Student: A tyrosine sits between the two active-site cysteines of glutaredoxin-1, our target. What should a nanobody offer that surface?

Target: MAQEFVNCKIQSGKVVVFIKPTCPYCRKTQEILSQLPFKRGLLEFVDITATNNTNAIQDYLQQLTGARTVPRVFIGKDCIGGCSDLLSMQQNGELTARLKQIGALQL

Starting nanobody: QLQLVESGGGLVQAGGSLRLSCTASGSAADMGWFRQGPGKEREFVAVIFSIGDETYYVDSVKGRFTISRDNAKNTLYLQMNSLKSEDTAVYYCAATGRPYGDEFEYWGKGTRVTVSS

This is the structural model for those sequences.
């Protein structure tokens, strides 16, 4: 259930972020990504507290990515990490370049 | 082990103001305020990030509450203006050991704020 929930969200060419709505680092992550001109449907924030499976989802994220914390940020099928990792990519210009490379941003 | 001690809570009439303080026993990275109202779960109120002093607030307090810190004194503040009865809660200071740490690791015991009509 948790494995299928997570795996069906991750897909090539899309950015998916697993979040909890009350997390300030998730809000910071949403702020960073929402400022970018994503193509329709290629940016998704997935609330892991929407069901009663939150702990199992976090356990699977730990198994899949090495960390159970949110936010968990996927660019395509690659987990880039959490809020600190995303900020690092933004500050060095890599975020925009990588999103353009996978075709996620409007021209 | 970082210790956090809150102060400044009390009873205040609606429309009034209070200033909460939180003293840390040593250096902390990000610091924030959470609150727990009667019969409710603990909720995020405000955070000040250690890098850049950037702040975020829950929408219900934006424009009324101001978070700030004095790094020389290891002290975090929450200025609460235009208080409403729904702001009644125990307010907790929280901190991370590193910038953008994803989880708050250190917590104070809380200070009670009661807003009466």
């Amino acid at each position: 259930m948790a494995q299928e929930f997570v795996n069906c969200k991750i897909q090539s060419g899309k950015v998916v972020v697993f979040i909890k709505p009350t997390c300030p680092y998730c809000r910071k992550t949403q702020e960073i990504l929402s400022q970018l001109p994503f193509k329709r449907g290629l940016l998704e924030f997935v609330d892991i507290t929407a069901t009663n499976n939150t702990n199992a989802i976090q356990d699977y994220l730990q198994q899949l990515t090495g960390a159970r914390t949110v936010p968990r940020v996927f660019i395509g099928k690659d987990c880039i990490g959490g809020c600190s990792d995303l900020l690092s990519m933004q500050q060095n210009g890599e975020l925009t370049a990588r999103l353009k490379q996978i075709g996620a941003l409007q021209l | 082990q970082l210790q956090l001690v809150e102060s400044g809570g009390g009873l205040v009439q609606a429309g009034g103001s209070l200033r909460l303080s939180c003293t840390a026993s040593g250096s902390a990275a990000d610091m924030g305020w959470f609150r727990q109202g009667p019969g409710k779960e603990r909720e995020f109120v405000a955070v000040i990030f250690s890098i850049g002093d950037e702040t975020y607030y829950v929408d219900s307090v934006k424009g009324r509450f101001t978070i700030s810190r004095d790094n020389a004194k290891n002290t975090l503040y929450l200025q609460m203006n235009s208080l409403k009865s729904e702001d009644t809660a125990v307010y907790y200071c929280a901190a991370t050991g590193r910038p953008y740490g994803d989880e708050f690791e250190y917590w104070g015991k809380g200070t009670r704020v009661t807003v009466s009509s």

Tutor: Numbering each chain sequentially, that is target Tyr25, initially touched by binder Asp30, Phe49, Tyr100 and Phe104. All structures and outcomes here come from computation, not from an assay.

Student: Should I worry that Val47Ile+Thr96Gly in the binder might wreck binding?

Tutor: No, predicted binding improves greatly, making this the incumbent. Residue 47 moves from target Pro24 to Tyr25, which residue 96 stops grazing. The pose shifts, bringing binder Phe49 against target Cys83 and Leu87, plausibly burying more nonpolar surface.

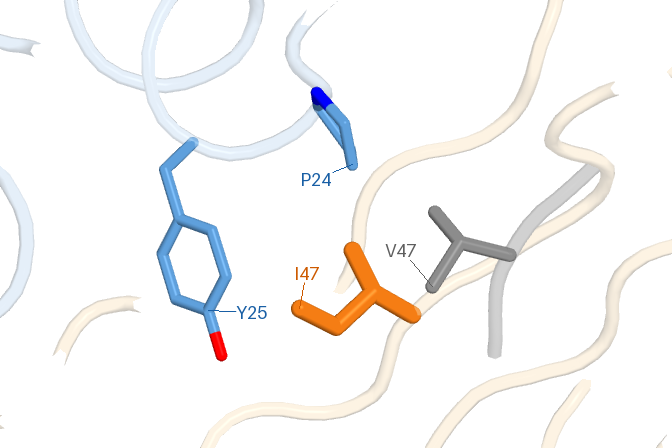
Val47Ile, with the old side chain gray, the new one orange, and target Pro24 and Tyr25 blue. Only one of the repeated predictions is pictured each time, with dashes for its possible hydrogen bonds; the text follows the consensus of the predictions, so the two can differ.

Student: Describe the consequence of Gly97Thr+Phe104Tyr.

Tutor: Decline, predicted to be steep. Thr97 finds no lasting contact, and Tyr104 only grazes target Tyr25. In a shifted pose, binder Phe49 loses target Lys28, Cys83 and Leu87.

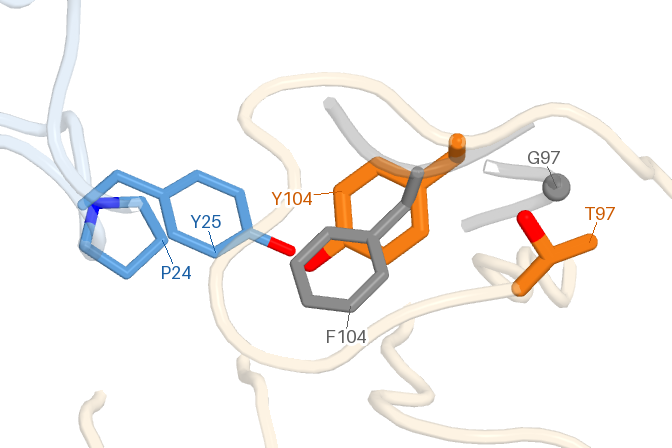
Gly97Thr+Phe104Tyr beside target Pro24 and Tyr25.

Student: Before I order Ile51Val+Gly101Phe, does it hurt binding?

Tutor: No, it is predicted to help, and becomes the incumbent. The smaller Val51 keeps target Ser84 and Leu87 but leaves Gln91, while residue 101 still just brushes target Thr69. These contacts don't explain the gain.

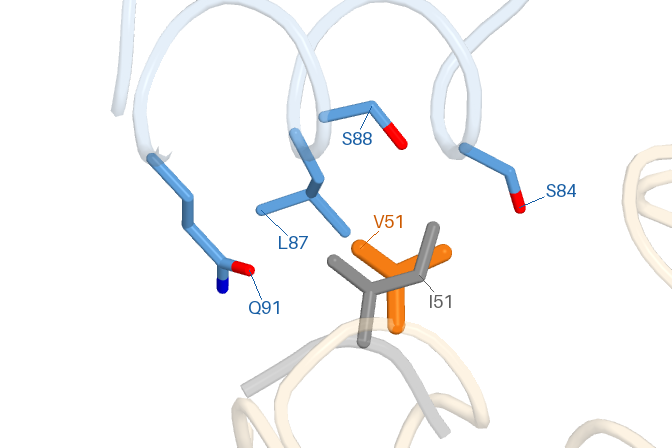
Ile51Val with target Ser84, Leu87, Ser88 and Gln91.

Student: Might Asp102Leu+Glu103Met wreck binding?

Tutor: Yes, predicted binding worsens sharply, with no reliable pose. Binder Glu103 hardly touches the target, but Asp102 hydrogen-bonds to target Ser84 and the backbone of Cys83 and Ser84. Leucine's side chain cannot, which probably matters more.

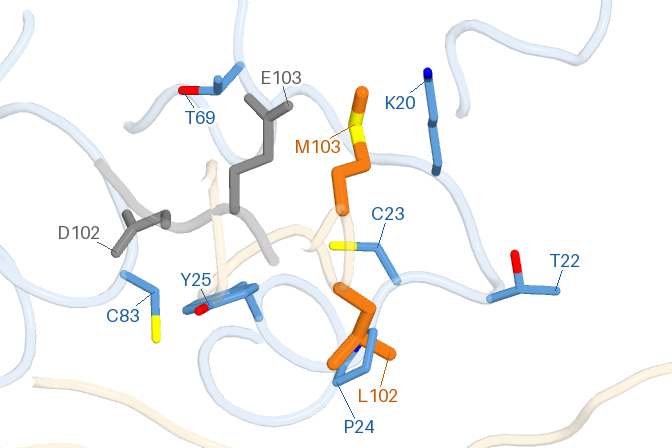
Asp102Leu+Glu103Met laid onto the incumbent's pose, near target Tyr25, Thr69 and Cys83.

Student: A verdict on Glu54Leu+Phe104Tyr?

Tutor: Decline, a large predicted one. Leu54 keeps target Leu87 but forfeits the salt bridge to Lys28. Tyr104 still lies against target Tyr25, though two poor designs now share its added hydroxyl, making it suspect.

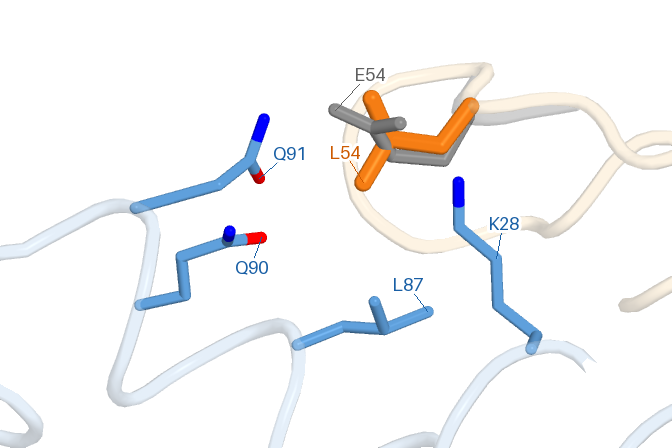
Glu54Leu with target Lys28, Leu87 and Gln91.

Student: Does Phe49Arg+Val51Ile hurt binding?

Tutor: Yes, modelled binding suffers badly, and no dependable pose emerges. An earlier incumbent accommodates Ile51, so arginine is the likelier cause: it puts charge where binder Phe49 nestles among target Tyr25, Lys28, Cys83 and Leu87.

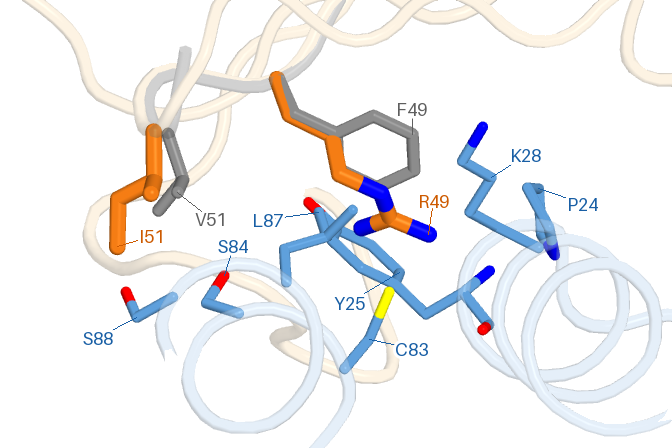
Phe49Arg+Val51Ile laid onto the incumbent's pose, near target Tyr25, Cys83 and Leu87.

Student: Should Asp30Phe+Tyr56Gln worry me?

Tutor: Yes, binding is predicted to be much weaker, in a different pose. Phe30 touches target Pro24 and Tyr25 but lacks aspartate's hydrogen bond to the latter. Gln56 retains only target Arg27, where tyrosine's broad ring also covers Lys28 and Glu31.

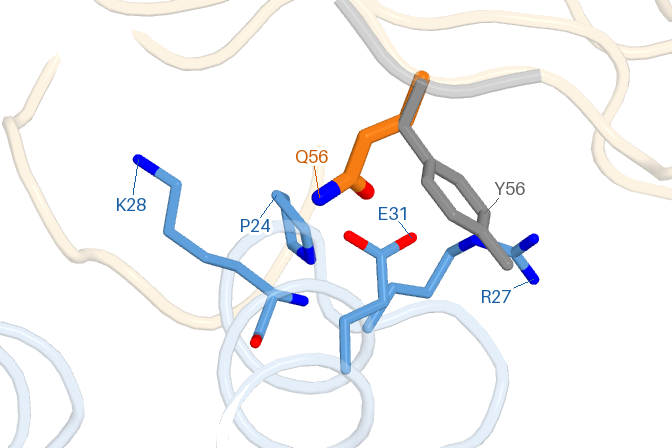
Tyr56Gln near target Arg27, Lys28 and Glu31, with the old binder laid onto the new pose.

Student: Sum up Asp30Pro+Tyr56Phe.

Tutor: A severe predicted decline, without a trustworthy pose. Proline removes the carboxylate that bonds to target Tyr25 and constrains the backbone, while phenylalanine drops a hydroxyl beside charged target residues. Either could be responsible.

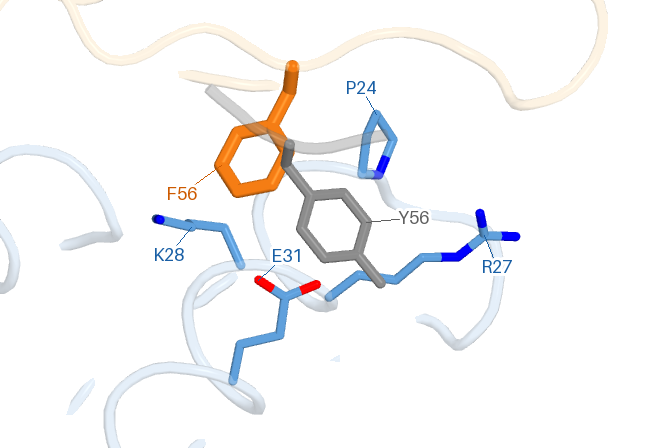
Tyr56Phe with target Arg27, Lys28 and Glu31.

Student: Before Phe49Leu+Glu103Arg goes on the order sheet, is it harmful?

Tutor: Yes, predicted binding falls steeply, and placement becomes uncertain. Leucine may underfill the ring's space between target Tyr25 and Leu87, although the charge reversal at binder position 103 could also contribute.

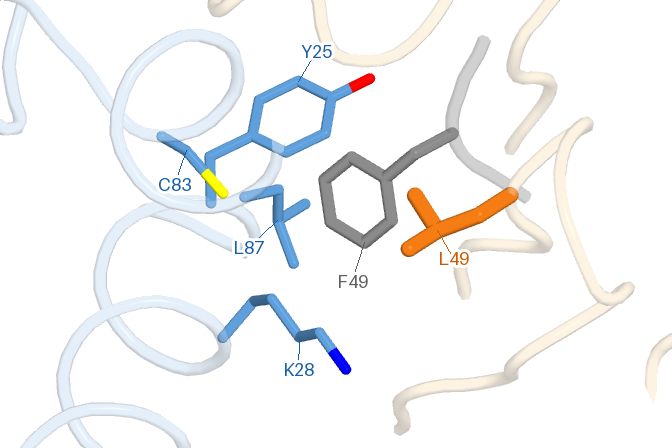
Phe49Leu among target Tyr25, Lys28, Cys83 and Leu87.

Student: Could Tyr100Asn+Asp102His spoil binding?

Tutor: Yes, binding is predicted to worsen. Asn100 hydrogen-bonds to target Ser84 and Asp85, giving up tyrosine's packing there and its bond to Ser88. His102 bonds to the backbone of target Val70 and Cys83 but loses Ser84. The new bonds apparently don't compensate.

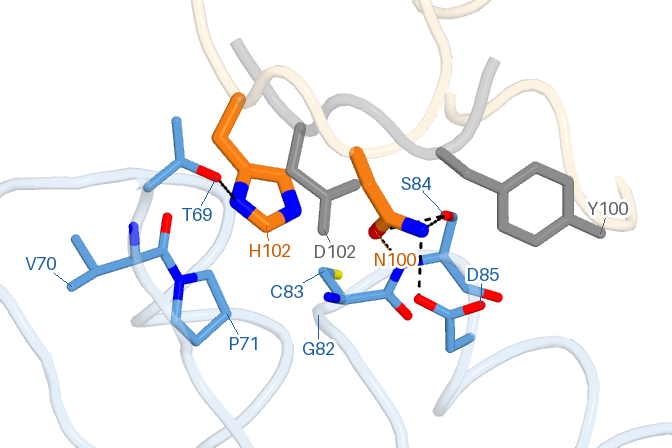
Tyr100Asn+Asp102His with target Val70, Cys83, Ser84 and Asp85.

Student: Your brief verdict on Val51Gly+Glu54Tyr?

Tutor: A large computed decline, with no convincing pose. Glycine has no side chain to rest on target Ser84 and Leu87, and tyrosine puts neutral bulk where glutamate pairs with target Lys28. Both may contribute.

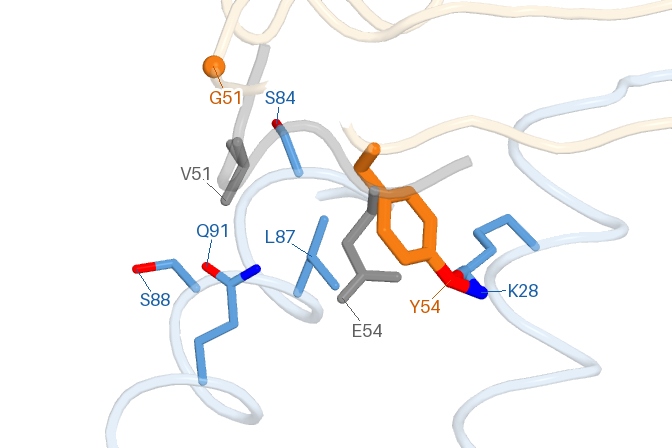
Val51Gly+Glu54Tyr with target Lys28, Ser84 and Leu87.

Student: Would Asp30Thr+Gly52His cost me binding?

Tutor: Yes, predicted binding suffers. His52 gains packing on target Gln91, but Thr30 touches target Tyr25 without the hydrogen bond, and binder Val51 leaves target Ser84. Those losses seem to outweigh added contacts elsewhere.

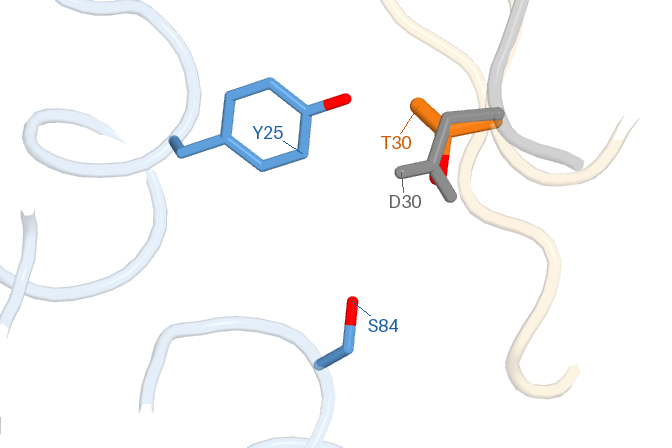
Asp30Thr with target Tyr25 and Ser84.

Student: Should I be nervous about Glu103Ile+Phe104Leu?

Tutor: No, binding is expected to improve, and this design becomes the incumbent. Where glutamate only skims the surface, Ile103 rests against target Thr69, and its backbone hydrogen-bonds to target Tyr25. Leu104 preserves the packing on that tyrosine. Together they may seat the loop more snugly.

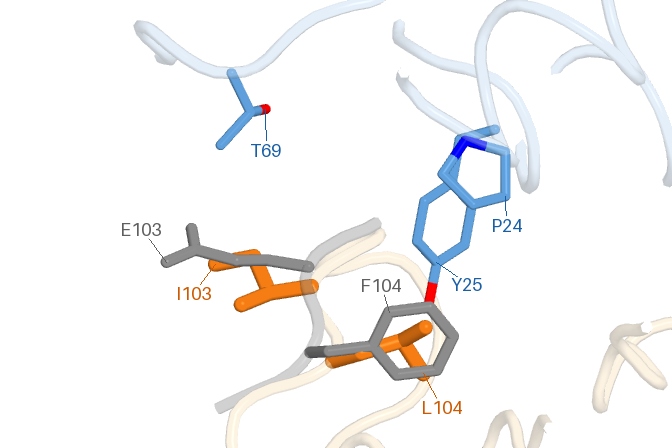
Glu103Ile+Phe104Leu with target Pro24, Tyr25 and Thr69.

Student: Ile47Met+Val51Asn?

Tutor: Decline, predicted to be drastic, leaving the pose unresolved. Binder Ile47 fits against target Pro24 and Tyr25, and Val51 against target Ser84, Leu87 and Ser88. Flexible methionine and polar asparagine may be poor substitutes for these branched nonpolar residues.

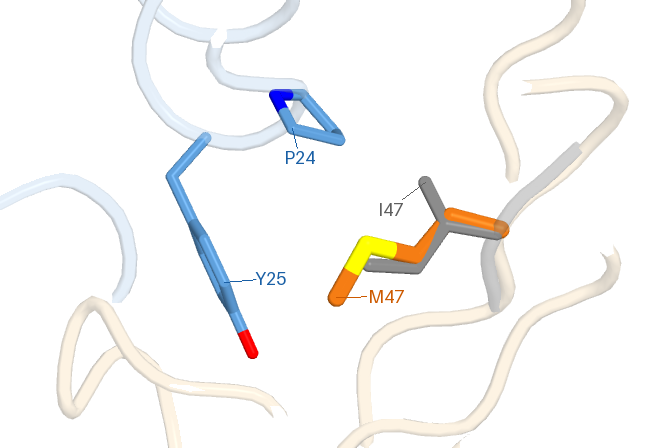
Ile47Met laid onto the incumbent's pose, beside target Pro24 and Tyr25.

Student: If I order Val51Thr+Tyr100Lys, does binding suffer?

Tutor: Yes, heavily, according to the prediction. Thr51, though valine-sized, abandons target Ser84, Leu87 and Ser88, while Lys100 keeps only Ser84. Binder Phe49 also loses target Cys83 and Leu87, suggesting a looser hold along that helix.

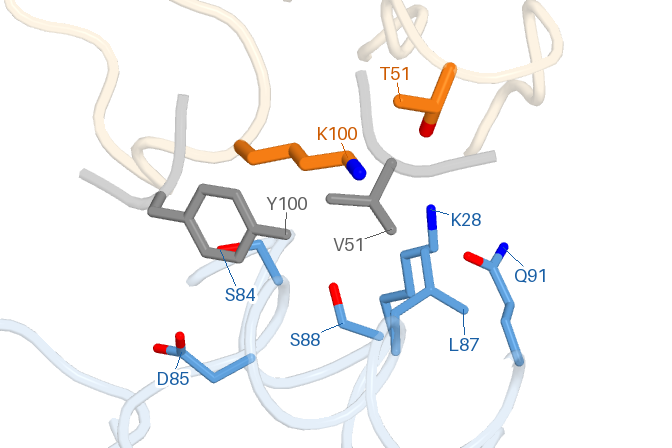
Val51Thr+Tyr100Lys with target Ser84, Asp85, Leu87 and Ser88.

Student: Is Ile47Ala+Phe49Arg cause for concern?

Tutor: Yes, predicted binding is far worse, with no credible pose. Alanine shortens the side chain reaching target Pro24 and Tyr25, and arginine again brings charge to a patch that seems to prefer a nonpolar ring.

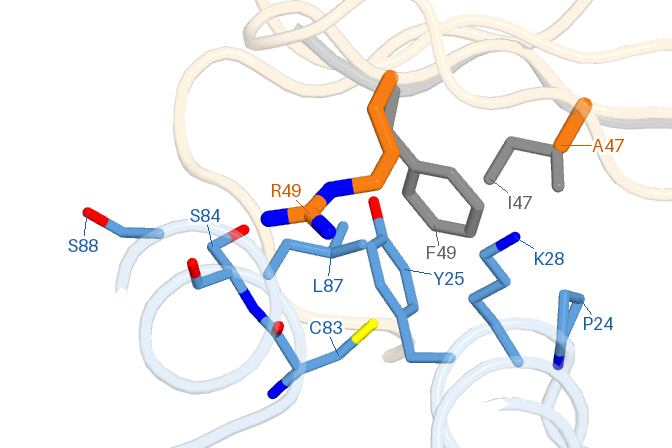
Ile47Ala+Phe49Arg laid onto the incumbent's pose, near target Pro24, Tyr25 and Leu87.

Student: What effect has Glu54Ser+Thr55Lys?

Tutor: None, essentially, on predicted binding, so the incumbent stays. Ser54 trades the salt bridge with target Lys28 for a hydrogen bond to Gln91, and residue 55 keeps its backbone bond to target Lys28. The bridge therefore looks replaceable here.

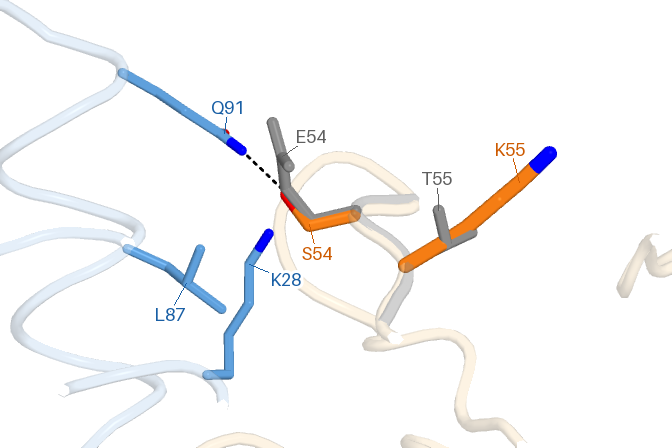
Glu54Ser+Thr55Lys with target Lys28, Leu87 and Gln91.

Student: Before I order Tyr100Val+Asp102Gly, does it hurt?

Tutor: Yes, modelled binding drops sharply. Val100 merely brushes target Ser84, losing Asp85 and Ser88, and Gly102 loses aspartate's hydrogen bonds to target Cys83 and Ser84. Both seem too small for their jobs.

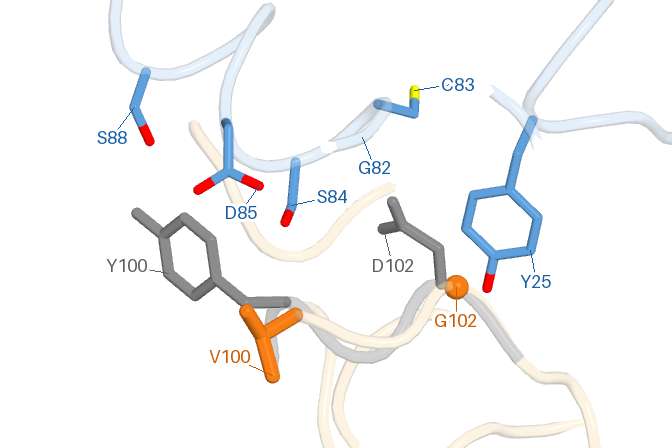
Tyr100Val+Asp102Gly with target Cys83, Ser84, Asp85 and Ser88.

Student: Which design is best overall?

Tutor: The one carrying Val47Ile+Thr96Gly, Ile51Val+Gly101Phe and Glu103Ile+Phe104Leu, which has a confidently modelled interface and far better predicted binding than the start.

Its sequence: QLQLVESGGGLVQAGGSLRLSCTASGSAADMGWFRQGPGKEREFVAIIFSVGDETYYVDSVKGRFTISRDNAKNTLYLQMNSLKSEDTAVYYCAAGGRPYFDILEYWGKGTRVTVSS

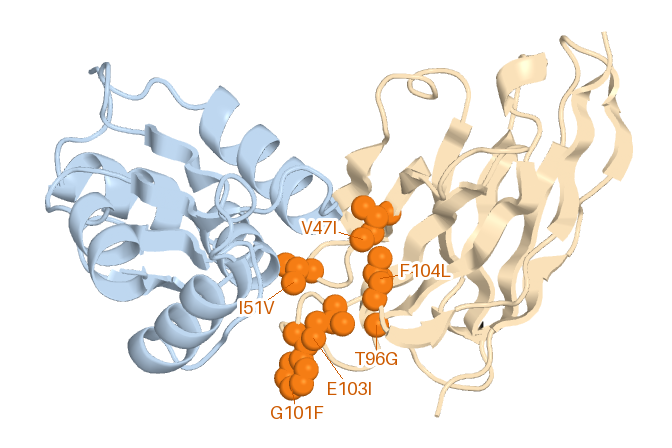
The final complex, with the target pale blue, the binder pale orange and side chains differing from the start as orange spheres.

Student: So what does this target want?

Tutor: The predictions favor nonpolar packing around target Tyr25 from binder Ile47, Phe49 and Leu104, with Ile103 reaching target Thr69. Along the target helix bearing Ser84 and Leu87, they favor a compact nonpolar residue at binder position 51 and tyrosine at 100. Another ring, binder Tyr56, covers target Arg27, Lys28 and Glu31.

They also favor two binder aspartates: Asp30 bonding to target Tyr25, and Asp102 at target Cys83 and Ser84, where backbone amides at a helix's start would suit a carboxylate. Binder position 54 can manage without its charge.

Designs fare worse with arginine or leucine at binder position 49, glycine or polar residues at 51, tyrosine at 104, or either aspartate removed. Because the replacements come in pairs, each single-position preference remains an inference.